# Side-chain changes in a minibinder against ribosomal RNA large subunit methyltransferase H

The target is bacterial ribosomal RNA large subunit methyltransferase H.

Target sequence: MKVHIVAVGKLKNGYVAEGVKDYYERIKHYIPITMVETKQENPFNMTTKEGFHIVLDAQGKLMTSEEFASFIEDLLTTQSNDVYFYIGGPEGFSEAFKNNAQMRISLSLMTFPHELARLFFLEQLYRALTIIKGEKYHK

Starting binder sequence: SNPNAPLPPEIQAEFRRLLRRLQRKYANAPPEYQAALRLAGRLFDRRSIINFLREVIAHPGFTPEFKRDLRELLRIAKR

Predicted complex (target, then binder):
Amino acid sequence: MKVHIVAVGKLKNGYVAEGVKDYYERIKHYIPITMVETKQENPFNMTTKEGFHIVLDAQGKLMTSEEFASFIEDLLTTQSNDVYFYIGGPEGFSEAFKNNAQMRISLSLMTFPHELARLFFLEQLYRALTIIKGEKYHK
Amino acid sequence: SNPNAPLPPEIQAEFRRLLRRLQRKYANAPPEYQAALRLAGRLFDRRSIINFLREVIAHPGFTPEFKRDLRELLRIAKR
């Protein structure tokens, strides 16, 4: 099983790009992962691939860091197909796109600008992996 | 001067002491507060730390109290 991060738009902010790269490299030590940057605001072509498709949406199912770690652990142990996480651009996703996913989740009560949302997601994914492994980062 | 340089050691020590205190203060805060403090602690160079803190302080979703605490971190990072 591989995790795919499908993120809309380029990172213009240098510290965001550095942070995203740092967490992406750290996550790679735990799981097979790729990151795809797309210009398509609603990348429907990706949702036709076989796998479990999850959209990050401010109005999706809210999870704590511990709940997200349990969710990731369940995926890693039960899911044989690849997992796709979708992170929207400045305009967000259409309802049609969100409804194509198997799941819509949120990791925050706040709506971040899209670059911070991408950085925040990768930080939370890394935190989830450290929780699963019992490492101290999450504390 | 090198904008990608780390904080000088004595500044870094002060920054990390305050950061640890804030992590305890906000231990039960929503996940975005905790994440912001973790990110501040992992950004390595002075410019990145300063730019990140400014962005979080400008965000309307954080409380005035949290923003005041982050301004203190920012003040230390700028020394």

All structures and binding effects here are predicted by a model, and none is an experimental measurement.

## Step 1: Arginine 38 to lysine

The binder is altered by changing arginine 38 to lysine, and its predicted grip on the target loosens. Arg38, in the binder's second helix, forms a salt bridge with target Glu123 and lies against target Tyr137 and Arg127, despite the latter's like charge. The model cannot place the lysine variant reliably. Lysine keeps the positive charge, so arginine's longer reach or its broad guanidinium group may be what matters. The starting design remains the current lead.

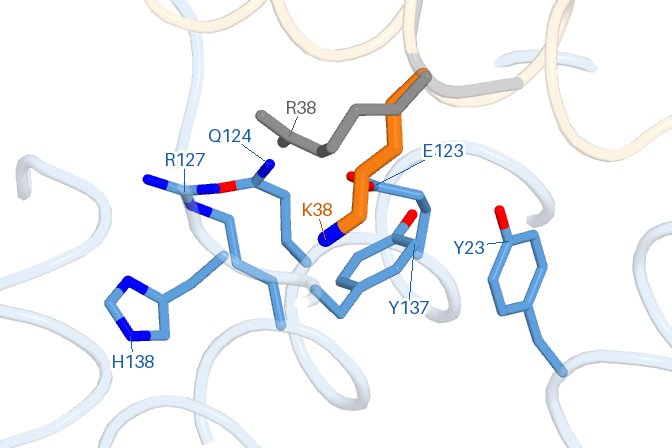
Arginine 38 to lysine, overlaid on the earlier design's pose, with the old side chain gray, the new one orange and target Tyr23, Glu123, Gln124, Arg127, Tyr137 and His138 blue. Each close-up shows one of several predicted models, with close polar atoms joined by dashes; the description keeps to bonds found in a majority of the models.

## Step 2: Aspartate 45 to arginine

The predicted affinity of the aspartate 45 to arginine variant comes out far ahead of the current lead's. Asp45, in a binder loop, holds a negative charge close to target Glu18. Arg45 instead forms a salt bridge and a backbone hydrogen bond with Glu18, and hydrogen-bonds to the backbone of target Gly14.

Elsewhere, binder Leu43 reaches target Glu18, binder Arg42 bonds to the backbone of target His138, and binder Ala35 replaces Leu39 against target Glu123. Turning repulsion into attraction is the likeliest source of the gain. Arg45 is carried forward.

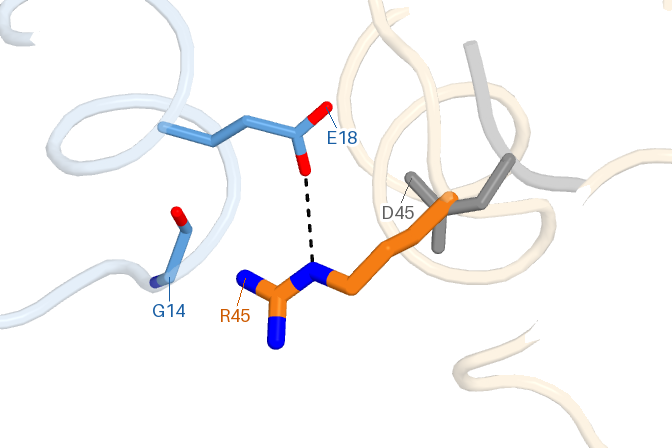
Aspartate 45 to arginine, with target Gly14 and Glu18.

## Step 3: Phenylalanine 52 to histidine

By the model's reckoning, changing phenylalanine 52 to histidine gives a far weaker binder than the current lead. Phe52, in the binder's third helix, rests against target Tyr15 and Leu116. No dependable bound structure emerges with histidine, whose smaller, more polar ring probably suits this hydrophobic patch poorly. Phe52 stays.

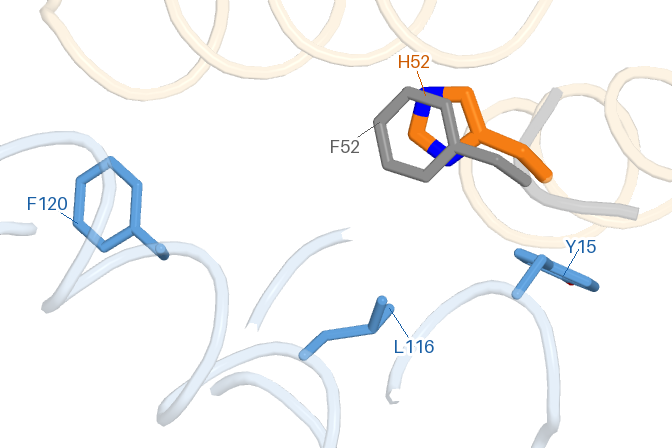
Phenylalanine 52 to histidine, with target Tyr15, Leu116 and Phe120.

## Step 4: Arginine 38 to leucine

Changing arginine 38 to leucine greatly loosens the modelled grip. Leu38 touches target Tyr137 and Lys139 but cannot form the salt bridge to target Glu123. Binder Tyr33, Leu39 and Arg42 also lose contact with target Met110, Phe120 and Tyr137, respectively.

New polar links, from binder Arg46 to target Glu18 and from binder Glu55 to target Tyr15, do not make up the difference. Taken with the lysine result, this suggests that both the charge and the shape of arginine count. The change is dropped.

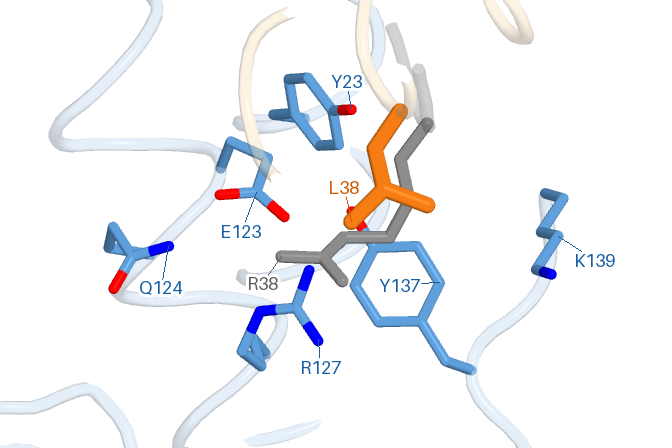
Arginine 38 to leucine, with target Tyr23, Glu123, Gln124, Arg127, Tyr137 and Lys139.

## Step 5: Phenylalanine 52 to threonine

Set against the current lead, the phenylalanine 52 to threonine variant falls far behind in computed affinity. Its placement on the target is uncertain. Threonine is short and partly polar, and presumably cannot cover target Tyr15 and Leu116 as the phenyl ring does. The current lead stands.

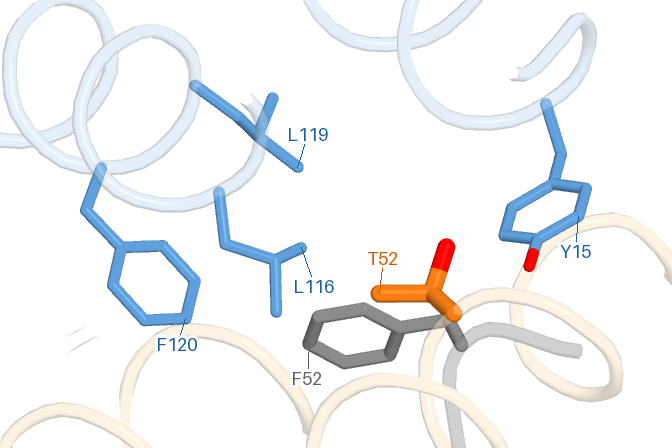
Phenylalanine 52 to threonine, with target Tyr15, Leu116, Leu119 and Phe120.

## Step 6: Glutamate 55 to aspartate

The model rates the glutamate 55 to aspartate variant a stronger binder than the current lead. Glu55, in the binder's third helix, leans on target Tyr15. Asp55 keeps that contact and adds a hydrogen bond to the same tyrosine. The charge is unchanged, so the shorter side chain appears to hold its carboxylate in a better position. Asp55 joins Arg45 in the current lead.

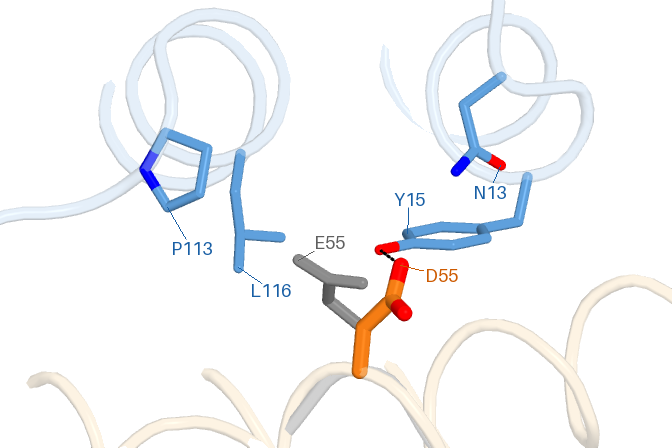
Glutamate 55 to aspartate, with target Asn13, Tyr15, Pro113 and Leu116.

## Step 7: Glycine 61 to tryptophan

The binder is altered by changing glycine 61 to tryptophan, and its predicted hold becomes much weaker. Gly61, in a binder loop, only grazes target Met110, and Trp61 does no more than brush target Thr111. Meanwhile, binder Tyr33, His59 and Phe62 all lose contact with Met110. The bulky indole seems to disturb its neighbours while adding little of its own. Gly61 is kept.

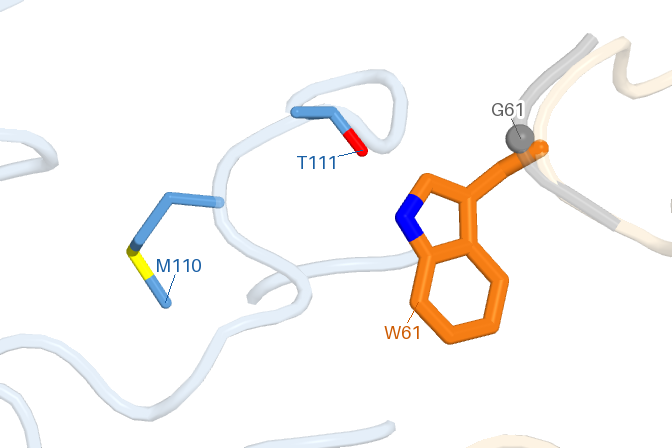
Glycine 61 to tryptophan, with target Met110 and Thr111.

## Step 8: Histidine 59 to alanine

The modelled affinity of the histidine 59 to alanine variant comes out far behind the current lead's. From its loop, binder His59 fits against target Met110 and Phe112 and hydrogen-bonds to the backbone of target Thr111. Ala59 makes no lasting contact. Losing both the packing and the bond probably outweighs a regained contact between binder Leu39 and target Glu123. His59 stays.

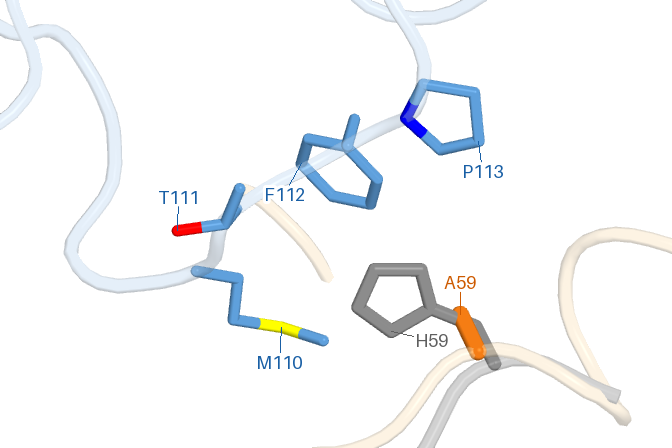
Histidine 59 to alanine, with target Met110, Thr111, Phe112 and Pro113.

## Step 9: Glycine 61 to tyrosine

By the model's reckoning, the glycine 61 to tyrosine variant binds more weakly than the current lead. Tyr61 does settle against target Met110, but binder Tyr33 loses that same partner. Binder Glu32 trades target Phe112 for Phe120, binder Leu39 leaves target Tyr23, and binder Leu43 gains target Tyr15. As with tryptophan, a large ring here seems to cost more in rearrangement than it returns. The change is dropped.

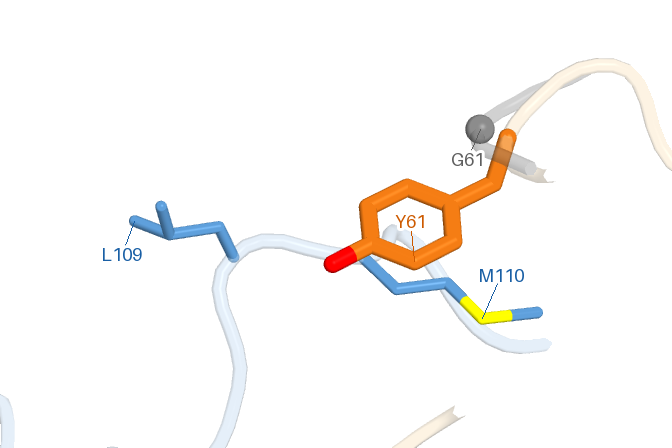
Glycine 61 to tyrosine, with target Leu109 and Met110.

## Step 10: Phenylalanine 52 to isoleucine

Changing phenylalanine 52 to isoleucine sharply loosens the computed grip. The model again finds no trustworthy binding arrangement. Isoleucine is hydrophobic and histidine is aromatic, yet neither stands in for phenylalanine. The surface at target Tyr15 and Leu116 appears to need a side chain that is at once large, flat and nonpolar. Phe52 is kept.

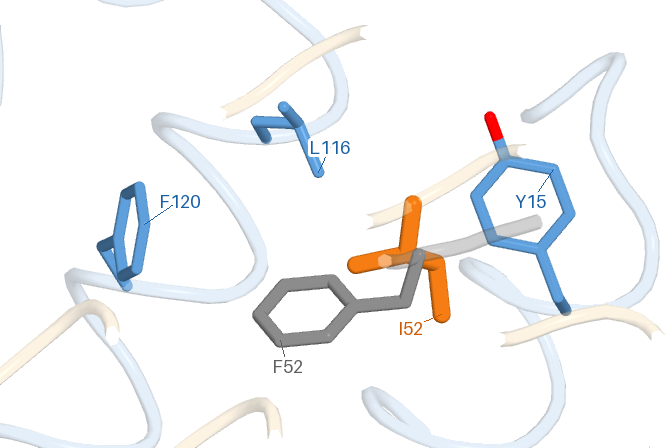
Phenylalanine 52 to isoleucine, with target Tyr15, Leu116 and Phe120.

## Step 11: Leucine 43 to methionine

The leucine 43 to methionine variant trails the current lead in predicted affinity. Leu43, in the binder loop that carries Arg45, lies against target Glu18. Met43 meets target Tyr15 instead, and binder Arg45 loses its backbone hydrogen bond to Glu18. The more flexible side chain may leave this loop less well seated. Leu43 stays.

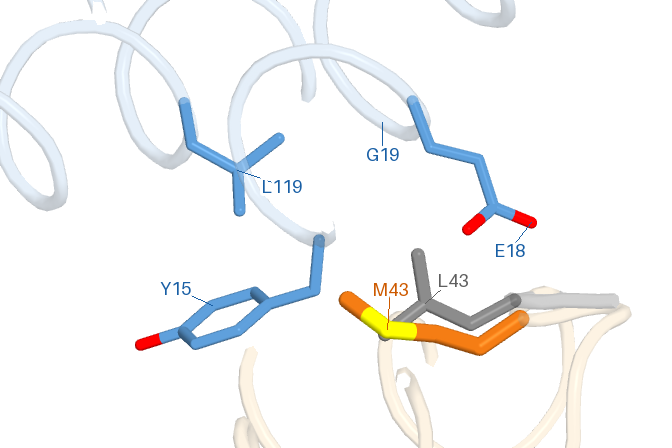
Leucine 43 to methionine, with target Tyr15, Glu18, Gly19 and Leu119.

## Step 12: Phenylalanine 62 to tryptophan

The model judges the phenylalanine 62 to tryptophan variant a weaker binder than the current lead. At this binder loop position, either ring contacts target Met110 and Phe112. With tryptophan, binder Tyr33 loses Met110, although binder Glu32 and Leu39 gain packing with target Ser108 and Glu123, respectively. Crowding around Met110 is a possible cause, but the contacts do not settle it. The current lead stands.

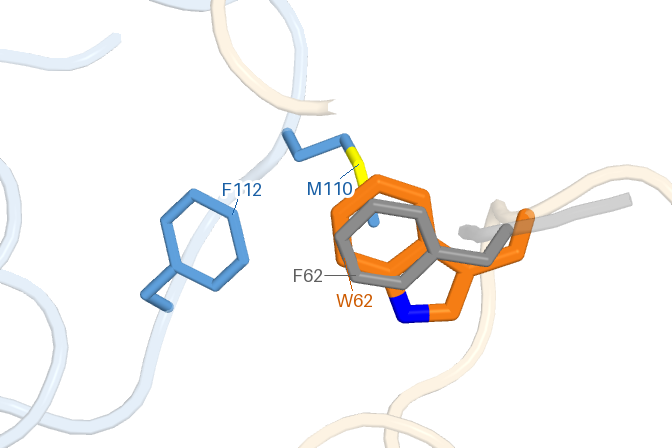
Phenylalanine 62 to tryptophan, with target Met110 and Phe112.

## Step 13: Leucine 43 to phenylalanine

The binder is altered by changing leucine 43 to phenylalanine, and its predicted grip stays about as it was. Phe43 reaches target Tyr15 while still touching target Glu18, which may be why it is tolerated where methionine is not. Binder Ala36 gains target Phe120, and binder Leu39 replaces Ala35 against target Glu123. The added contacts bring no clear benefit, so Leu43 is retained.

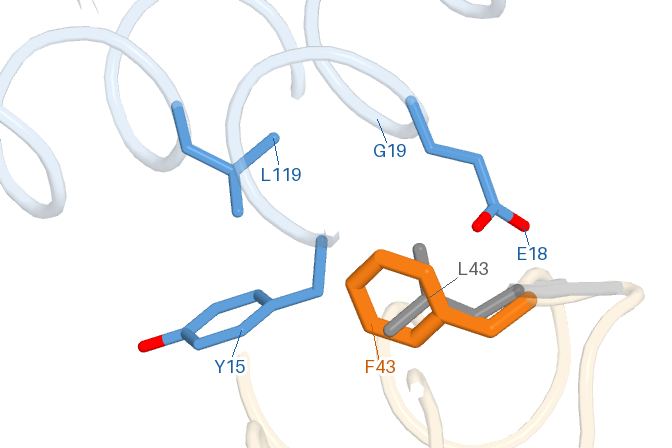
Leucine 43 to phenylalanine, with target Tyr15, Glu18, Gly19 and Leu119.

## Step 14: Phenylalanine 62 to isoleucine

The computed affinity of the phenylalanine 62 to isoleucine variant comes out far behind the current lead's. Ile62 still touches target Met110 but no longer reaches target Phe112. The shifts along the binder's second helix match the harmless ones in step 13, which points to the lost aromatic contact as the likely cause. Phe62 stays.

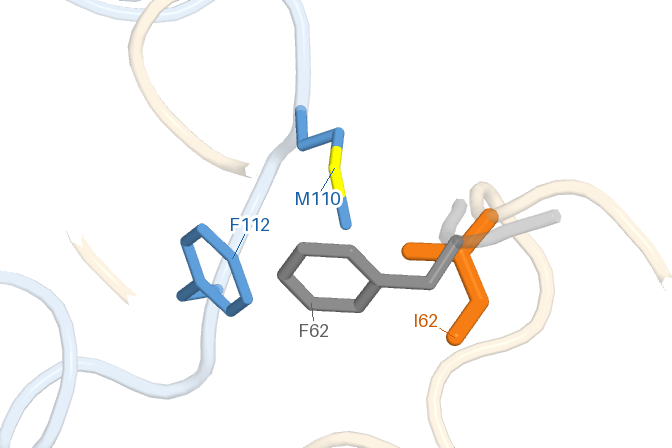
Phenylalanine 62 to isoleucine, with target Met110 and Phe112.

## Step 15: Glutamine 34 to proline

By the model's reckoning, the glutamine 34 to proline variant binds about as well as the current lead. Binder Gln34 only skims target Arg127, and Pro34 has no persistent partner. The position is near the start of the second helix, where proline is often tolerated.

The shifts at binder Ala35, Ala36 and Leu39 from step 13 recur, and binder Arg45 loses its salt bridge to target Glu18 without evident cost. That bridge alone may therefore not explain step 2. Proline is not carried forward.

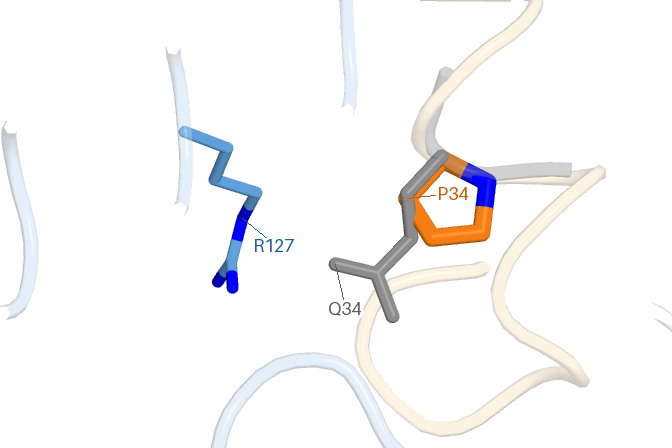
Glutamine 34 to proline, with target Arg127.

## Step 16: Histidine 59 to threonine

Changing histidine 59 to threonine loosens the modelled grip. Thr59 stays against target Phe112 but gives up target Met110 and the hydrogen bond to the backbone of target Thr111. Binder Tyr33 also loses Met110, while binder Ala36 gains target Phe120. Threonine has a hydroxyl but is probably too short to bond as histidine does. The change is dropped.

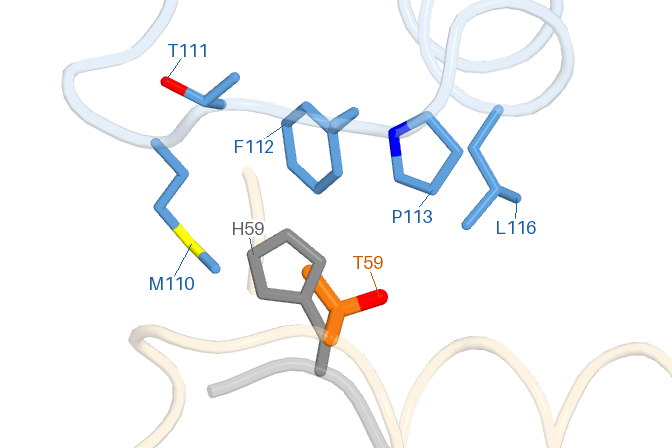
Histidine 59 to threonine, with target Met110, Thr111, Phe112, Pro113 and Leu116.

## Step 17: Histidine 59 to isoleucine

Set against the current lead, the histidine 59 to isoleucine variant comes out behind in predicted affinity. Ile59 contacts target Phe112 and Pro113, but misses target Met110 and the bond to Thr111. Among other shifts, binder Tyr33 and Phe62 lose target Met110 and Phe112, respectively. Partial packing may explain why isoleucine and threonine cost less than alanine. His59 is kept.

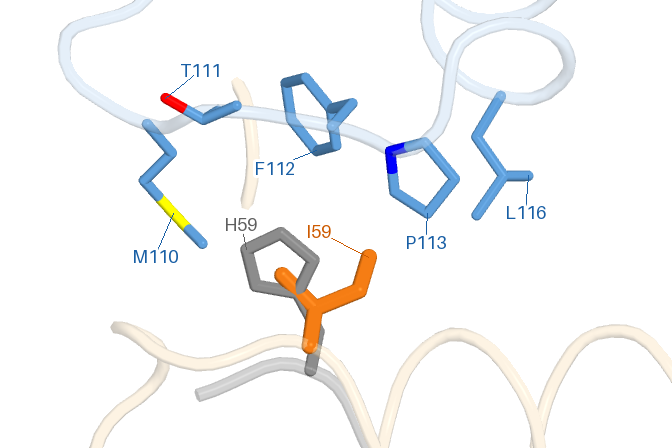
Histidine 59 to isoleucine, with target Met110, Thr111, Phe112, Pro113 and Leu116.

## Step 18: Leucine 39 to isoleucine

The model rates the leucine 39 to isoleucine variant a far stronger binder than the current lead. Leu39, in the binder's second helix, sits among target Tyr23, Leu119 and Phe120. Ile39 keeps these partners and adds target Glu123, while binder Ala36 gains Phe120.

Similar additions appear in steps 13 and 15 without benefit, so the contacts alone do not explain the size of the gain. Branching closer to the backbone may fit this surface more snugly. Ile39 enters the current lead.

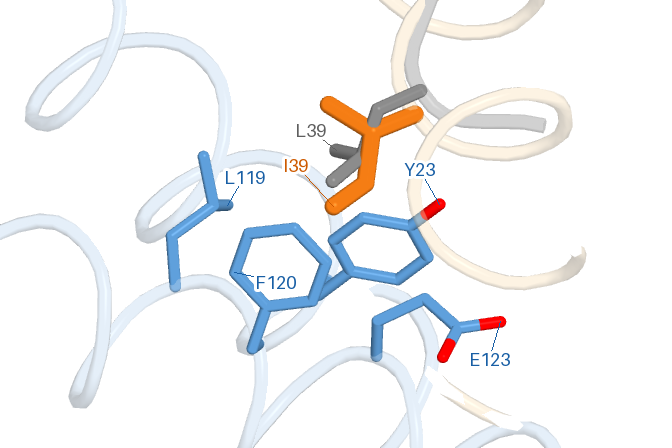
Leucine 39 to isoleucine, with target Tyr23, Leu119, Phe120 and Glu123.

## Step 19: Isoleucine 39 to asparagine

The binder is altered by changing isoleucine 39 to asparagine, and its predicted grip loosens greatly. Asn39 remains among target Tyr23, Leu119 and Phe120 and even hydrogen-bonds to Tyr23, while binder Arg38 gains a bond to target Gln124. However, binder positions 35 and 39 lose target Glu123, binder Ala36 loses Phe120, and the salt bridge from binder Arg45 to target Glu18 breaks. The new bonds probably cannot repay the cost of burying a polar amide among hydrophobic residues. Ile39 stays.

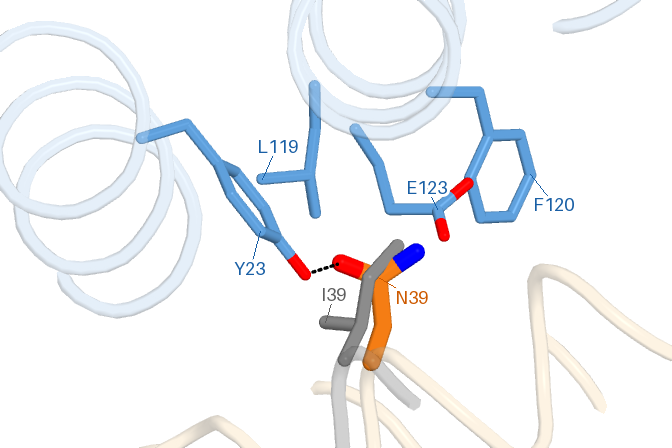
Isoleucine 39 to asparagine, with target Tyr23, Leu119, Phe120 and Glu123.

## The final design

The best design overall comes from step 18 and carries aspartate 45 to arginine, glutamate 55 to aspartate and leucine 39 to isoleucine. It is predicted to bind far better than the starting design, and its interface is modelled with confidence.

Final binder sequence: SNPNAPLPPEIQAEFRRLLRRLQRKYANAPPEYQAALRIAGRLFRRRSIINFLRDVIAHPGFTPEFKRDLRELLRIAKR

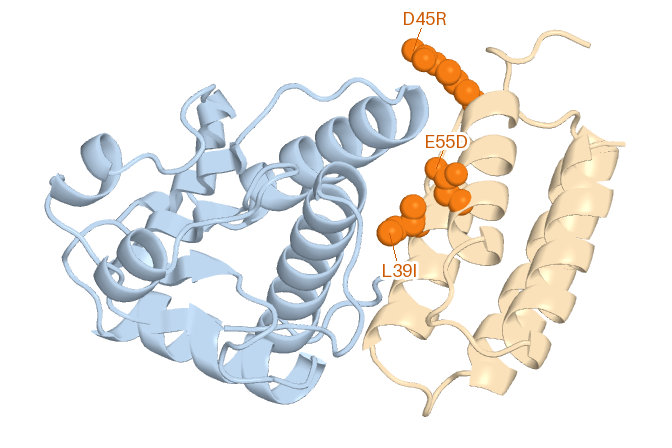
The final complex, with the target pale blue, the binder pale orange and the side chains that differ from the start shown as orange spheres.

## What this target wants from a binder

The predictions favor closely fitted nonpolar side chains over target Tyr15, Tyr23, Leu116, Leu119 and Phe120. Among those tried, that means isoleucine at binder position 39 and phenylalanine at 52.

Around this core, they favor matched polar partners: binder Arg38 for target Glu123, binder Arg45 for target Glu18, and binder Asp55 for target Tyr15. At the target loop from Met110 to Phe112, they prefer binder His59, which combines packing with a hydrogen bond to the backbone, and binder Phe62, whose ring outperforms both a larger and a smaller replacement. There is some freedom at binder position 43, which accepts leucine or phenylalanine though methionine does worse, and at 34, which tolerates proline.

The predictions argue against a negative charge at binder position 45, polar replacements at 39 or 52, shorter side chains at 38, and bulky rings at 61. An added contact is not enough to improve predicted binding, particularly when neighbouring residues lose their own.